Side-chain swaps in a minibinder against an NAD-binding domain protein

The target was a 3-hydroxyisobutyrate dehydrogenase-like NAD-binding domain-containing protein, possibly represented by just one domain.

Target sequence: MGKSRFYLGDVGNGAAMKLVVNMVMGSMMVSFSEGLLLSEKVGLDPNTLVEVISQGAISAPMFSLKGPSMVKAAYPTAFPLKHQQKDLRLALALAESVSQSIPTVAAANELYKAAKSLGLADQDFSAVIEALKAKARSSQQ

Starting binder sequence: ERESRFEEIIDIIEEIRDELIKNGKFSPEDIEIIDFLFYLASSYEDDDDSEALLEFLRNLLKRLQRR

A model of the two together, with the target as the first chain:
């Protein structure tokens, strides 16, 4: 029974909403990263994927703002990867406290943890794409 | 100092918005981007990490002002 568990339970709807929003944001970035990498692997231009997404029903400001940099493997920090990983950990704890399953977030959190192990904690959370690149390279060897 | 850093972030986001309006490029997508930047500002409770957002915003503003 730590103070962090008490404060999480006491913080009210605003703090819980932030965790839920940020767990969706973190999961969206992982899925977007997979899209960029798969597009490149099958011979599509990942910049074209960014444009197609921005013009359609699944557009998001973070995809438009970060996608072009991600294609160039640049991750200027607007929201630190370590904070996105922390928010996923806290969202998983919240979900456990109410017996809610959030398996997509659990999988995403493992990728953010892997990106931290690569030394990317202080880069933008879009640097999570580097964990996917590292995983692909190790499976080829 | 924390309050001063937050006010500086808000001021720069407002300058970015004003630059987009002045250049006649304020689209619905630009509105969503500005809302996202305000959201990121509201997510910073730690002063050390708010410096990264501030630097990001300064660089974004520079790029808009050169065009």
């Amino acid at each position: 029974m730590g103070k962090s568990r008490f404060y999480l339970g006491d913080v009210g709807n605003g703090a819980a909403m932030k965790l839920v929003v940020n767990m969706v944001m973190g999961s969206m970035m992982v899925s977007f990263s997979e899209g960029l990498l798969l597009s490149e692997k099958v011979g599509l231009d990942p910049n074209t994927l960014v444009e197609v997404i921005s013009q359609g029903a699944i557009s998001a400001p973070m995809f438009s703002l970060k996608g072009p940099s991600m294609v160039k493997a640049a991750y200027p920090t607007a929201f630190p990867l370590k904070h996105q990983q922390k928010d996923l950990r806290l969202a998983l704890a919240l979900a456990e406290s109410v017996s809610q399953s959030i398996p997509t977030v659990a999988a995403a959190n493992e990728l953010y943890k892997a990106a931290k192990s690569l030394g990317l904690a202080d880069q933008d959370f879009s640097a999570v794409i580097e964990a996917l690149k590292a995983k692909a390279r190790s499976s080829q060897q | 100092e924390r309050e001063s850093r937050f006010e500086e972030i808000i001021d720069i986001i407002e300058e970015i918005r004003d630059e987009l309006i002045k250049n006649g490029k304020f689209s619905p997508e630009d509105i969503e981007i500005i809302d996202f930047l305000f959201y990121l500002a509201s997510s910073y409770e730690d002063d050390d990490d708010s410096e990264a957002l501030l630097e990001f915003l300064r660089n974004l503003l520079k790029r808009l002002q050169r065009r």

All structures and outcomes here were computed by prediction, and none was measured in an assay.

The first round made the swap D46I in a binder loop, where the aspartate had no lasting contact with the target. With D46I, the predicted association seemed to deteriorate sharply, and the starting design remained the running best. The variant could not be placed reliably on the target. The contacts did not explain this, although a branched, oily residue may have suited the loop less than aspartate, which often supports turns.

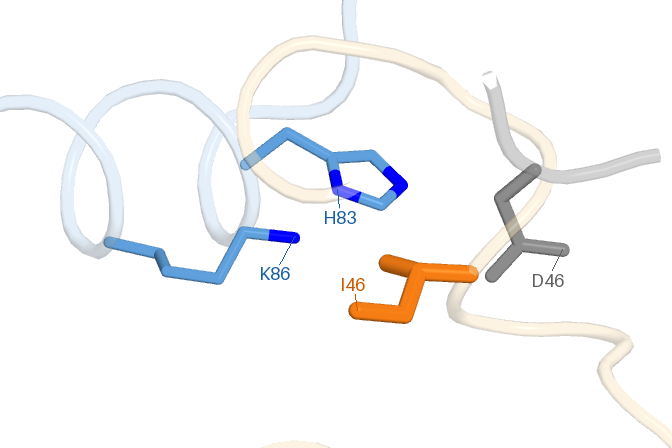
D46I near target H83 and K86, with the old side chain in gray, the new one in orange and target residues in blue. Here and below, any dashes link polar atoms that lie close in one sampled model; the discussion ignores those that don't recur across predictions.

The second round combined Y39F+Y44Q+F56E. Binder Y39 had rested on target V21 and hydrogen-bonded to N22. Binder Y44 had lain against target F79 and P80 and bonded to the backbone of A78, while binder F56 covered target L65, P76 and A78. In predicted binding, the variant was far inferior to the running best and was dropped. No credible bound arrangement emerged. Putting a charge on the nonpolar patch beneath position 56 was a plausible cause, but the swaps were not tested separately.

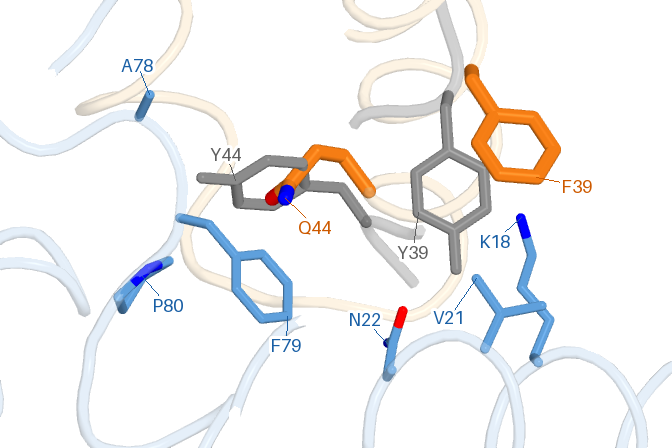
Y39F+Y44Q overlaid on the earlier pose, with target K18, V21, N22, A78, F79 and P80.

Next came E32L, in the binder's second helix, where the glutamate had only grazed target P61. For this variant, the interface was predicted to bind much worse, and the swap was discarded. Its position on the target was uncertain. So slight an original contact offered little explanation, but extra hydrophobicity at the rim evidently brought no benefit.

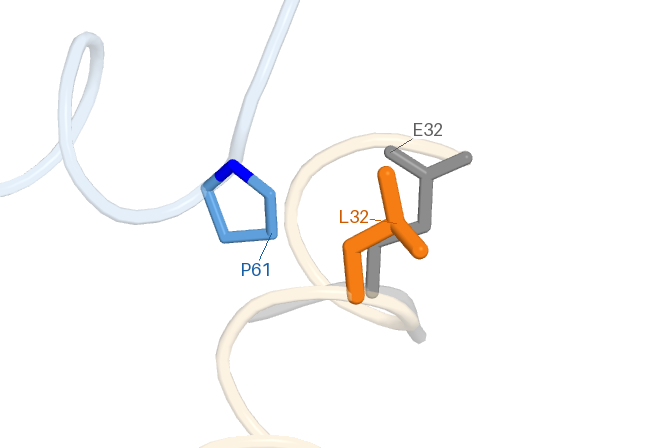
E32L superimposed on the earlier pose, beside target P61.

The fourth round tried L40A, shortening a binder leucine that had leaned on target F79. With L40A, the modelled association seemed to weaken greatly, so leucine stayed. No dependable complex was found. Alanine probably could not reach the aromatic ring, and it may also have left a gap in the binder's own packing.

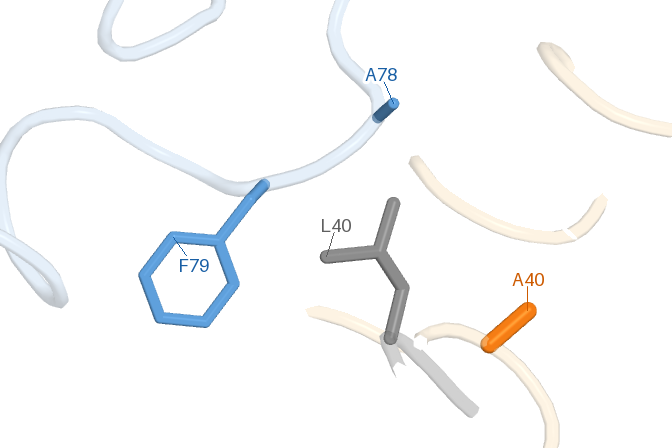
L40A overlaid on the earlier pose, with target A78 and F79.

The swap D49A followed, in the binder's third helix. The aspartate had sat against target P80 and H83, hydrogen-bonding to H83 and forming a salt bridge with K82. D49A presumably left the binder far inferior to the running best in predicted binding, and it was not kept. The variant had no well-defined placement. A methyl group can make neither polar interaction, and the starting arrangement may have depended on them.

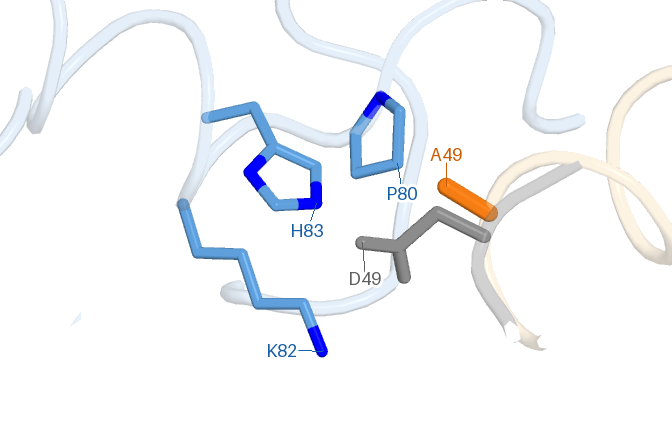
D49A superimposed on the earlier pose, with target P80, K82 and H83.

The sixth round paired I33F+F56S. Binder I33 had touched target P61, and binder F56 had covered target L65, P76 and A78. This interface was expected to bind much worse, and both swaps were abandoned. The binding mode was unresolved. Serine would leave much of the nonpolar patch bare, although crowding by the larger residue at 33 could also have contributed.

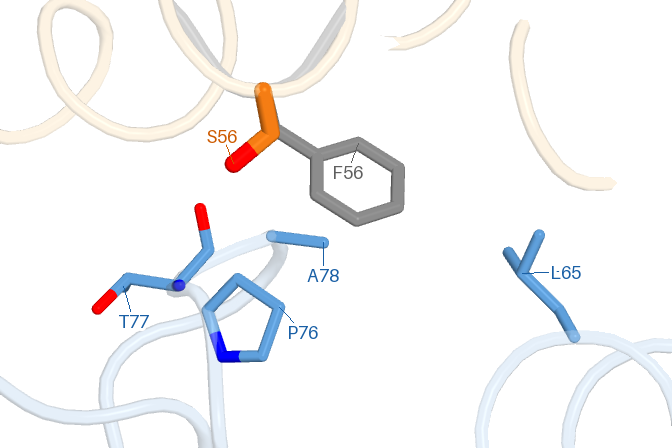
F56S overlaid on the earlier pose, with target L65, P76, T77 and A78.

In L40D+D49K, the binder gave up the leucine on target F79 and the aspartate beside target P80, K82 and H83. With these swaps, the predicted association seemed to deteriorate severely, leaving the running best unchanged. No trustworthy pose appeared. Either swap could have been responsible, since one put a carboxylate against an aromatic face and the other brought a positive charge toward target K82.

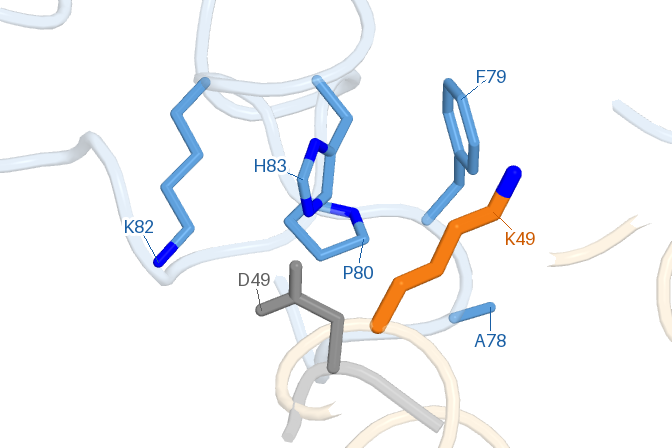
D49K superimposed on the earlier pose, with target A78, F79, P80, K82 and H83.

The eighth round made E32I+Y39E+S43N. Binder E32 had brushed target P61, binder Y39 had engaged target V21 and N22, and binder S43 had lightly touched target K18 and F79. In computed binding, the combination fell far below the running best and was set aside. Its docking was again uncertain. Glutamate was probably a poor partner for target V21, though the swap at 32 also resembled the costly E32L.

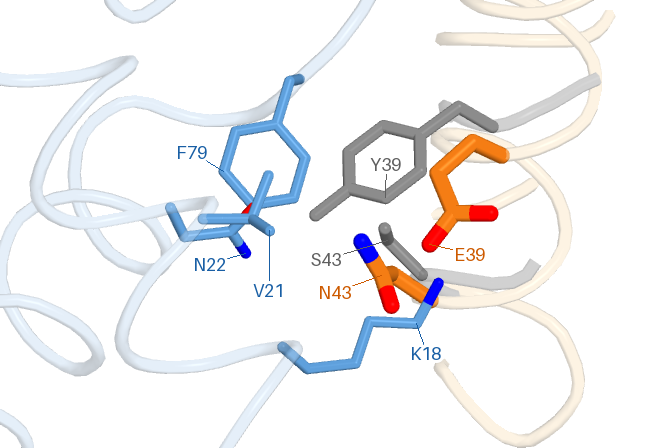
Y39E+S43N overlaid on the earlier pose, with target K18, V21, N22 and F79.

The ninth round made Y39L alone, replacing the binder tyrosine that rested on target V21 and bonded to N22. The interface was predicted to bind better, and this variant became the running best. Leucine kept the V21 contact but lost the hydrogen bond. Binder S43 now bonded to target N22 and, through a backbone hydrogen bond, to K18, while binder D48 met target H83. Binder E29, I33 and F36 lost their contacts with target S64, P61 and M25, respectively. Removing the long phenolic side chain probably let the helix settle differently, with S43 taking over at N22.

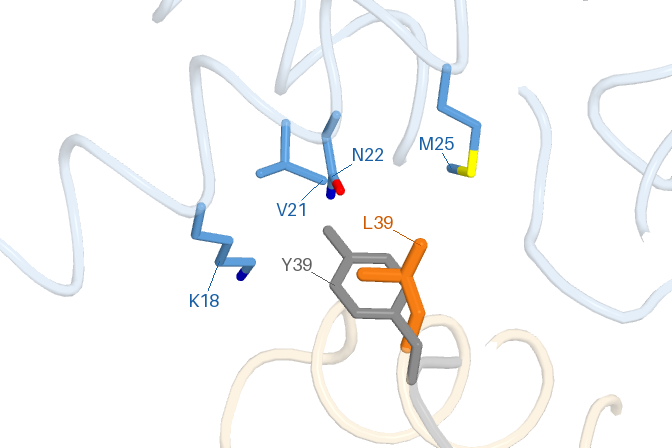
Y39L with target K18, V21, N22 and M25.

On that background came S43Q+D47E+D48E. Binder S43 had bonded to target K18 and N22 and touched F79, binder D47 had no regular partner, and binder D48 lay against target H83. With these swaps, the modelled association seemed to worsen greatly, and none was retained. The binder shifted on the target. Its Q43 touched target K18 and F79 and bonded to N22, while its E48 lost contact. Binder E47 reached target H83 and formed salt bridges with K18 and K86, but also approached the like-charged D87. The new salt bridges apparently did not compensate for the rearrangement, though no single swap could be blamed.

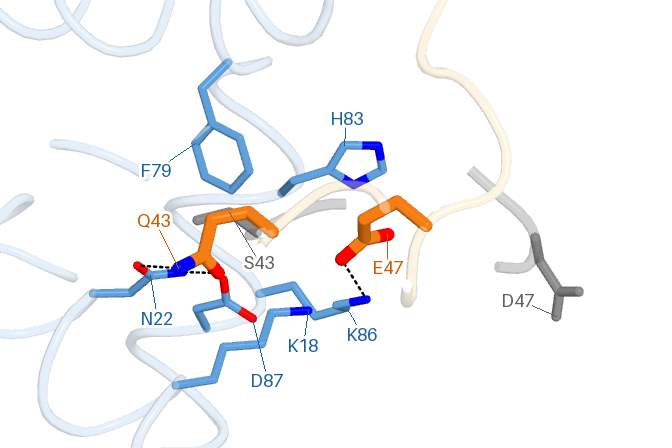
S43Q+D47E with target K18, N22, F79, H83, K86 and D87.

The eleventh round tried S43Q+Y44Q+D49S. Binder S43 had the same contacts as before, and binder Y44 bonded to the target's A78 backbone while lying against F79, P80 and H83. Binder D49 by now had no persistent contact. In predicted binding, the variant was superior to the running best and replaced it. Binder Q43 bonded to target N22 and touched K18 and F79, Q44 preserved the A78 bond without the ring's packing, and S49 settled against target P80. Binder I33 gained target L65, and binder D48 left H83. Flexible amides and a small serine may have fitted this surface more easily, but the credit belonged to the group. The result also suggested that S43Q alone had not caused the previous loss.

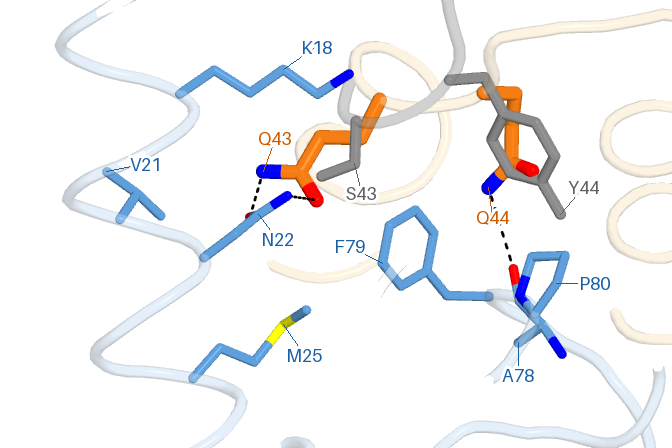
S43Q+Y44Q with target K18, V21, N22, M25, A78, F79 and P80.

The next set was E45P+A52L+F56Y. Binder E45, in the loop, had formed salt bridges with target K18 and K86 while lying near D87. Binder A52 had touched target T77, and binder F56 had rested on target P76 and A78. This interface was computed to bind much worse, and the set was rejected. No convincing complex was obtained. Proline would remove the salt bridges and constrain the loop, while leucine might crowd T77, but these possibilities were not separated.

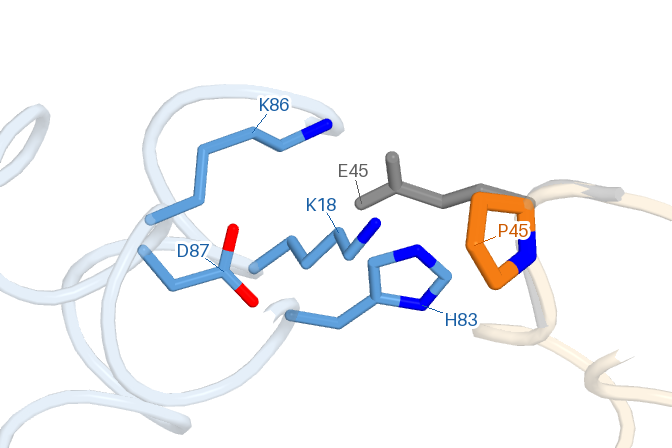
E45P overlaid on the earlier pose, with target K18, H83, K86 and D87.

The thirteenth round paired L39V+D46H. Binder L39 had sat on target V21, and binder D46 had just skimmed target H83. With this pair, the predicted association seemed to decline steeply, and the running best stood. The variant's placement was unreliable. Valine is shorter than leucine and less favorable in a helix, so it may have covered V21 poorly. However, replacing D46 had already been costly on its own in the first round.

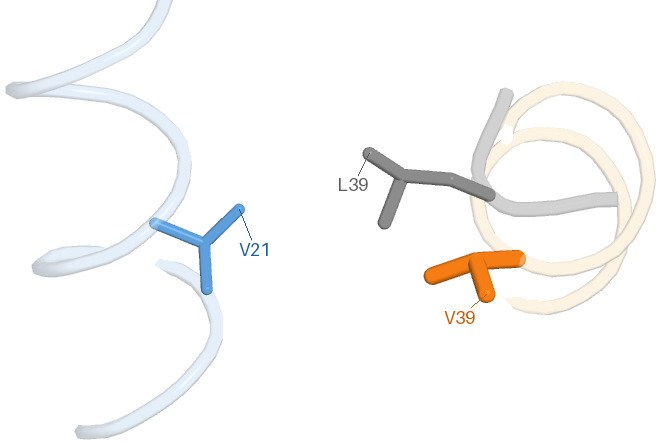
L39V superimposed on the earlier pose, beside target V21.

Then came L39F+F56W, at the binder leucine on target V21 and the binder phenylalanine on target P76 and A78. In modelled binding, the pair presumably made the binder superior to the running best, and both swaps were carried forward. Binder F39 spanned target V21 and M25, and binder W56 spread across target L65, P76, T77 and A78. Binder I33 lost target L65, and binder F36 lost target K66. The larger rings probably covered these mostly nonpolar patches more fully, although their separate contributions were unknown. With F39 and Q44 both now accommodated, F56E became the likeliest culprit in the second round.

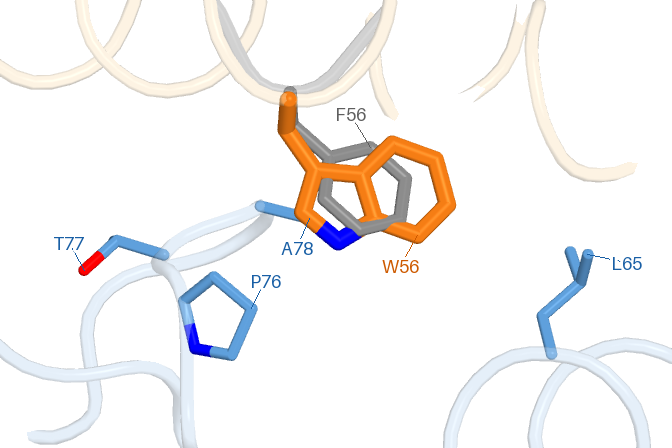
F56W with target L65, P76, T77 and A78.

The fifteenth round made I21A+E32G+W56Y. Binder I21, in the first helix, had no consistent target contact, binder E32 grazed target P61, and binder W56 covered target L65, P76, T77 and A78. The interface was predicted to bind about the same, so the running best was kept. Binder A21 stayed clear of the target, and G32 still only brushed P61. Binder Y56 touched just P76 and A78, while binder I33 and F36 regained target P61 and K66. Those contacts may have offset the smaller ring. Tyrosine's acceptability here also pointed toward the other swaps as the trouble in the twelfth round.

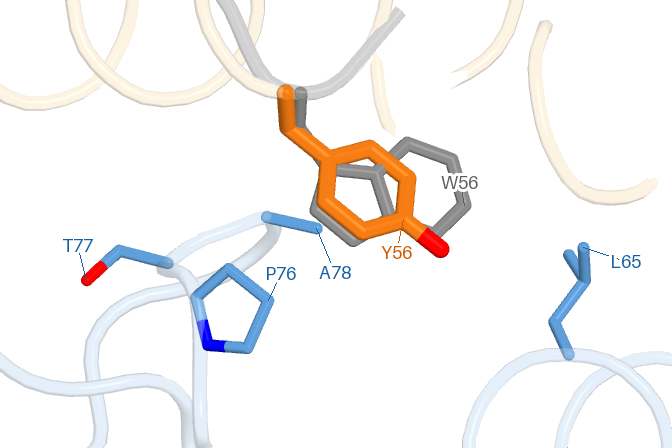
W56Y with target L65, P76, T77 and A78.

The sixteenth round combined E1G+R2L+L60M. Binder E1 and R2 had no sustained contact with the target, and binder L60 had only skimmed target L65. With these swaps, the predicted association seemed to hold, and the running best was unchanged. Binder G1 and L2 remained out of contact and M60 stayed marginal, while binder W56 lost its touch on target T77. These positions probably contributed too little to the interface for the swaps to matter.

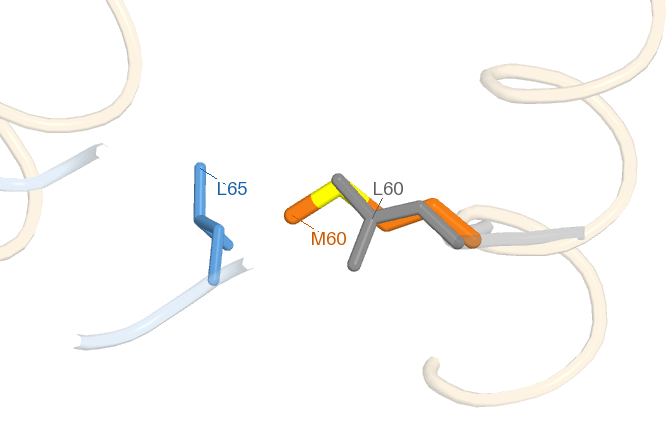
L60M beside target L65.

The overall best design came from the fourteenth round and carried Y39F+S43Q+Y44Q+D49S+F56W relative to the start. It was predicted to bind far better than the starting binder, with a confidently modelled interface.

Final binder sequence: ERESRFEEIIDIIEEIRDELIKNGKFSPEDIEIIDFLFFLASQQEDDDSSEALLEWLRNLLKRLQRR

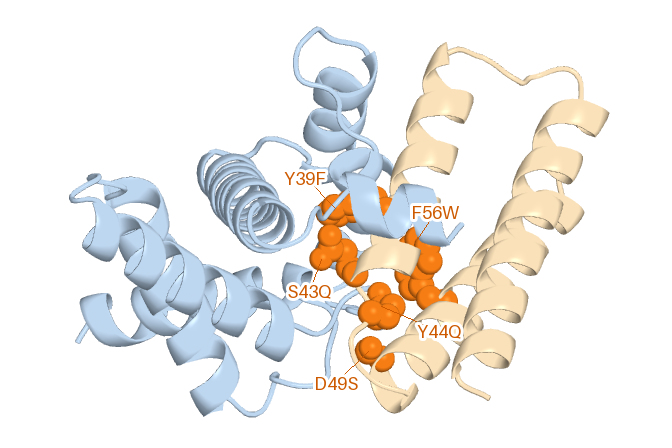
The final complex, with the target in pale blue, the binder in pale orange and side chains that differ from the start as orange spheres.

The predictions favored a binder with large nonpolar side chains on the target's hydrophobic patches: F36 on target P61, M62 and L65, F39 on target V21 and M25, and W56 on target L65, P76, T77 and A78. Leucine also served at 39, and phenylalanine or tyrosine at 56. Binder A52 and L53 completed the packing on target T77 and A78. Between the patches, the favored residues were polar: Q43 bonding to target N22 and resting on F79, Q44 bonding to the target's A78 backbone, E45 pairing with target K18 and K86 despite nearby D87, and a small S49 against target P80.

The predictions argued against shortening binder L40, putting bulky aliphatic residues at 32, or replacing D46, even though the latter two positions hardly touched the target. They also disfavored alanine at 49 while the aspartate there was engaged. Less certainly, because the swaps came in groups, they discouraged charged or short side chains at 39 and 56, proline at 45, extra bulk at 52, and longer acidic residues at 47 and 48.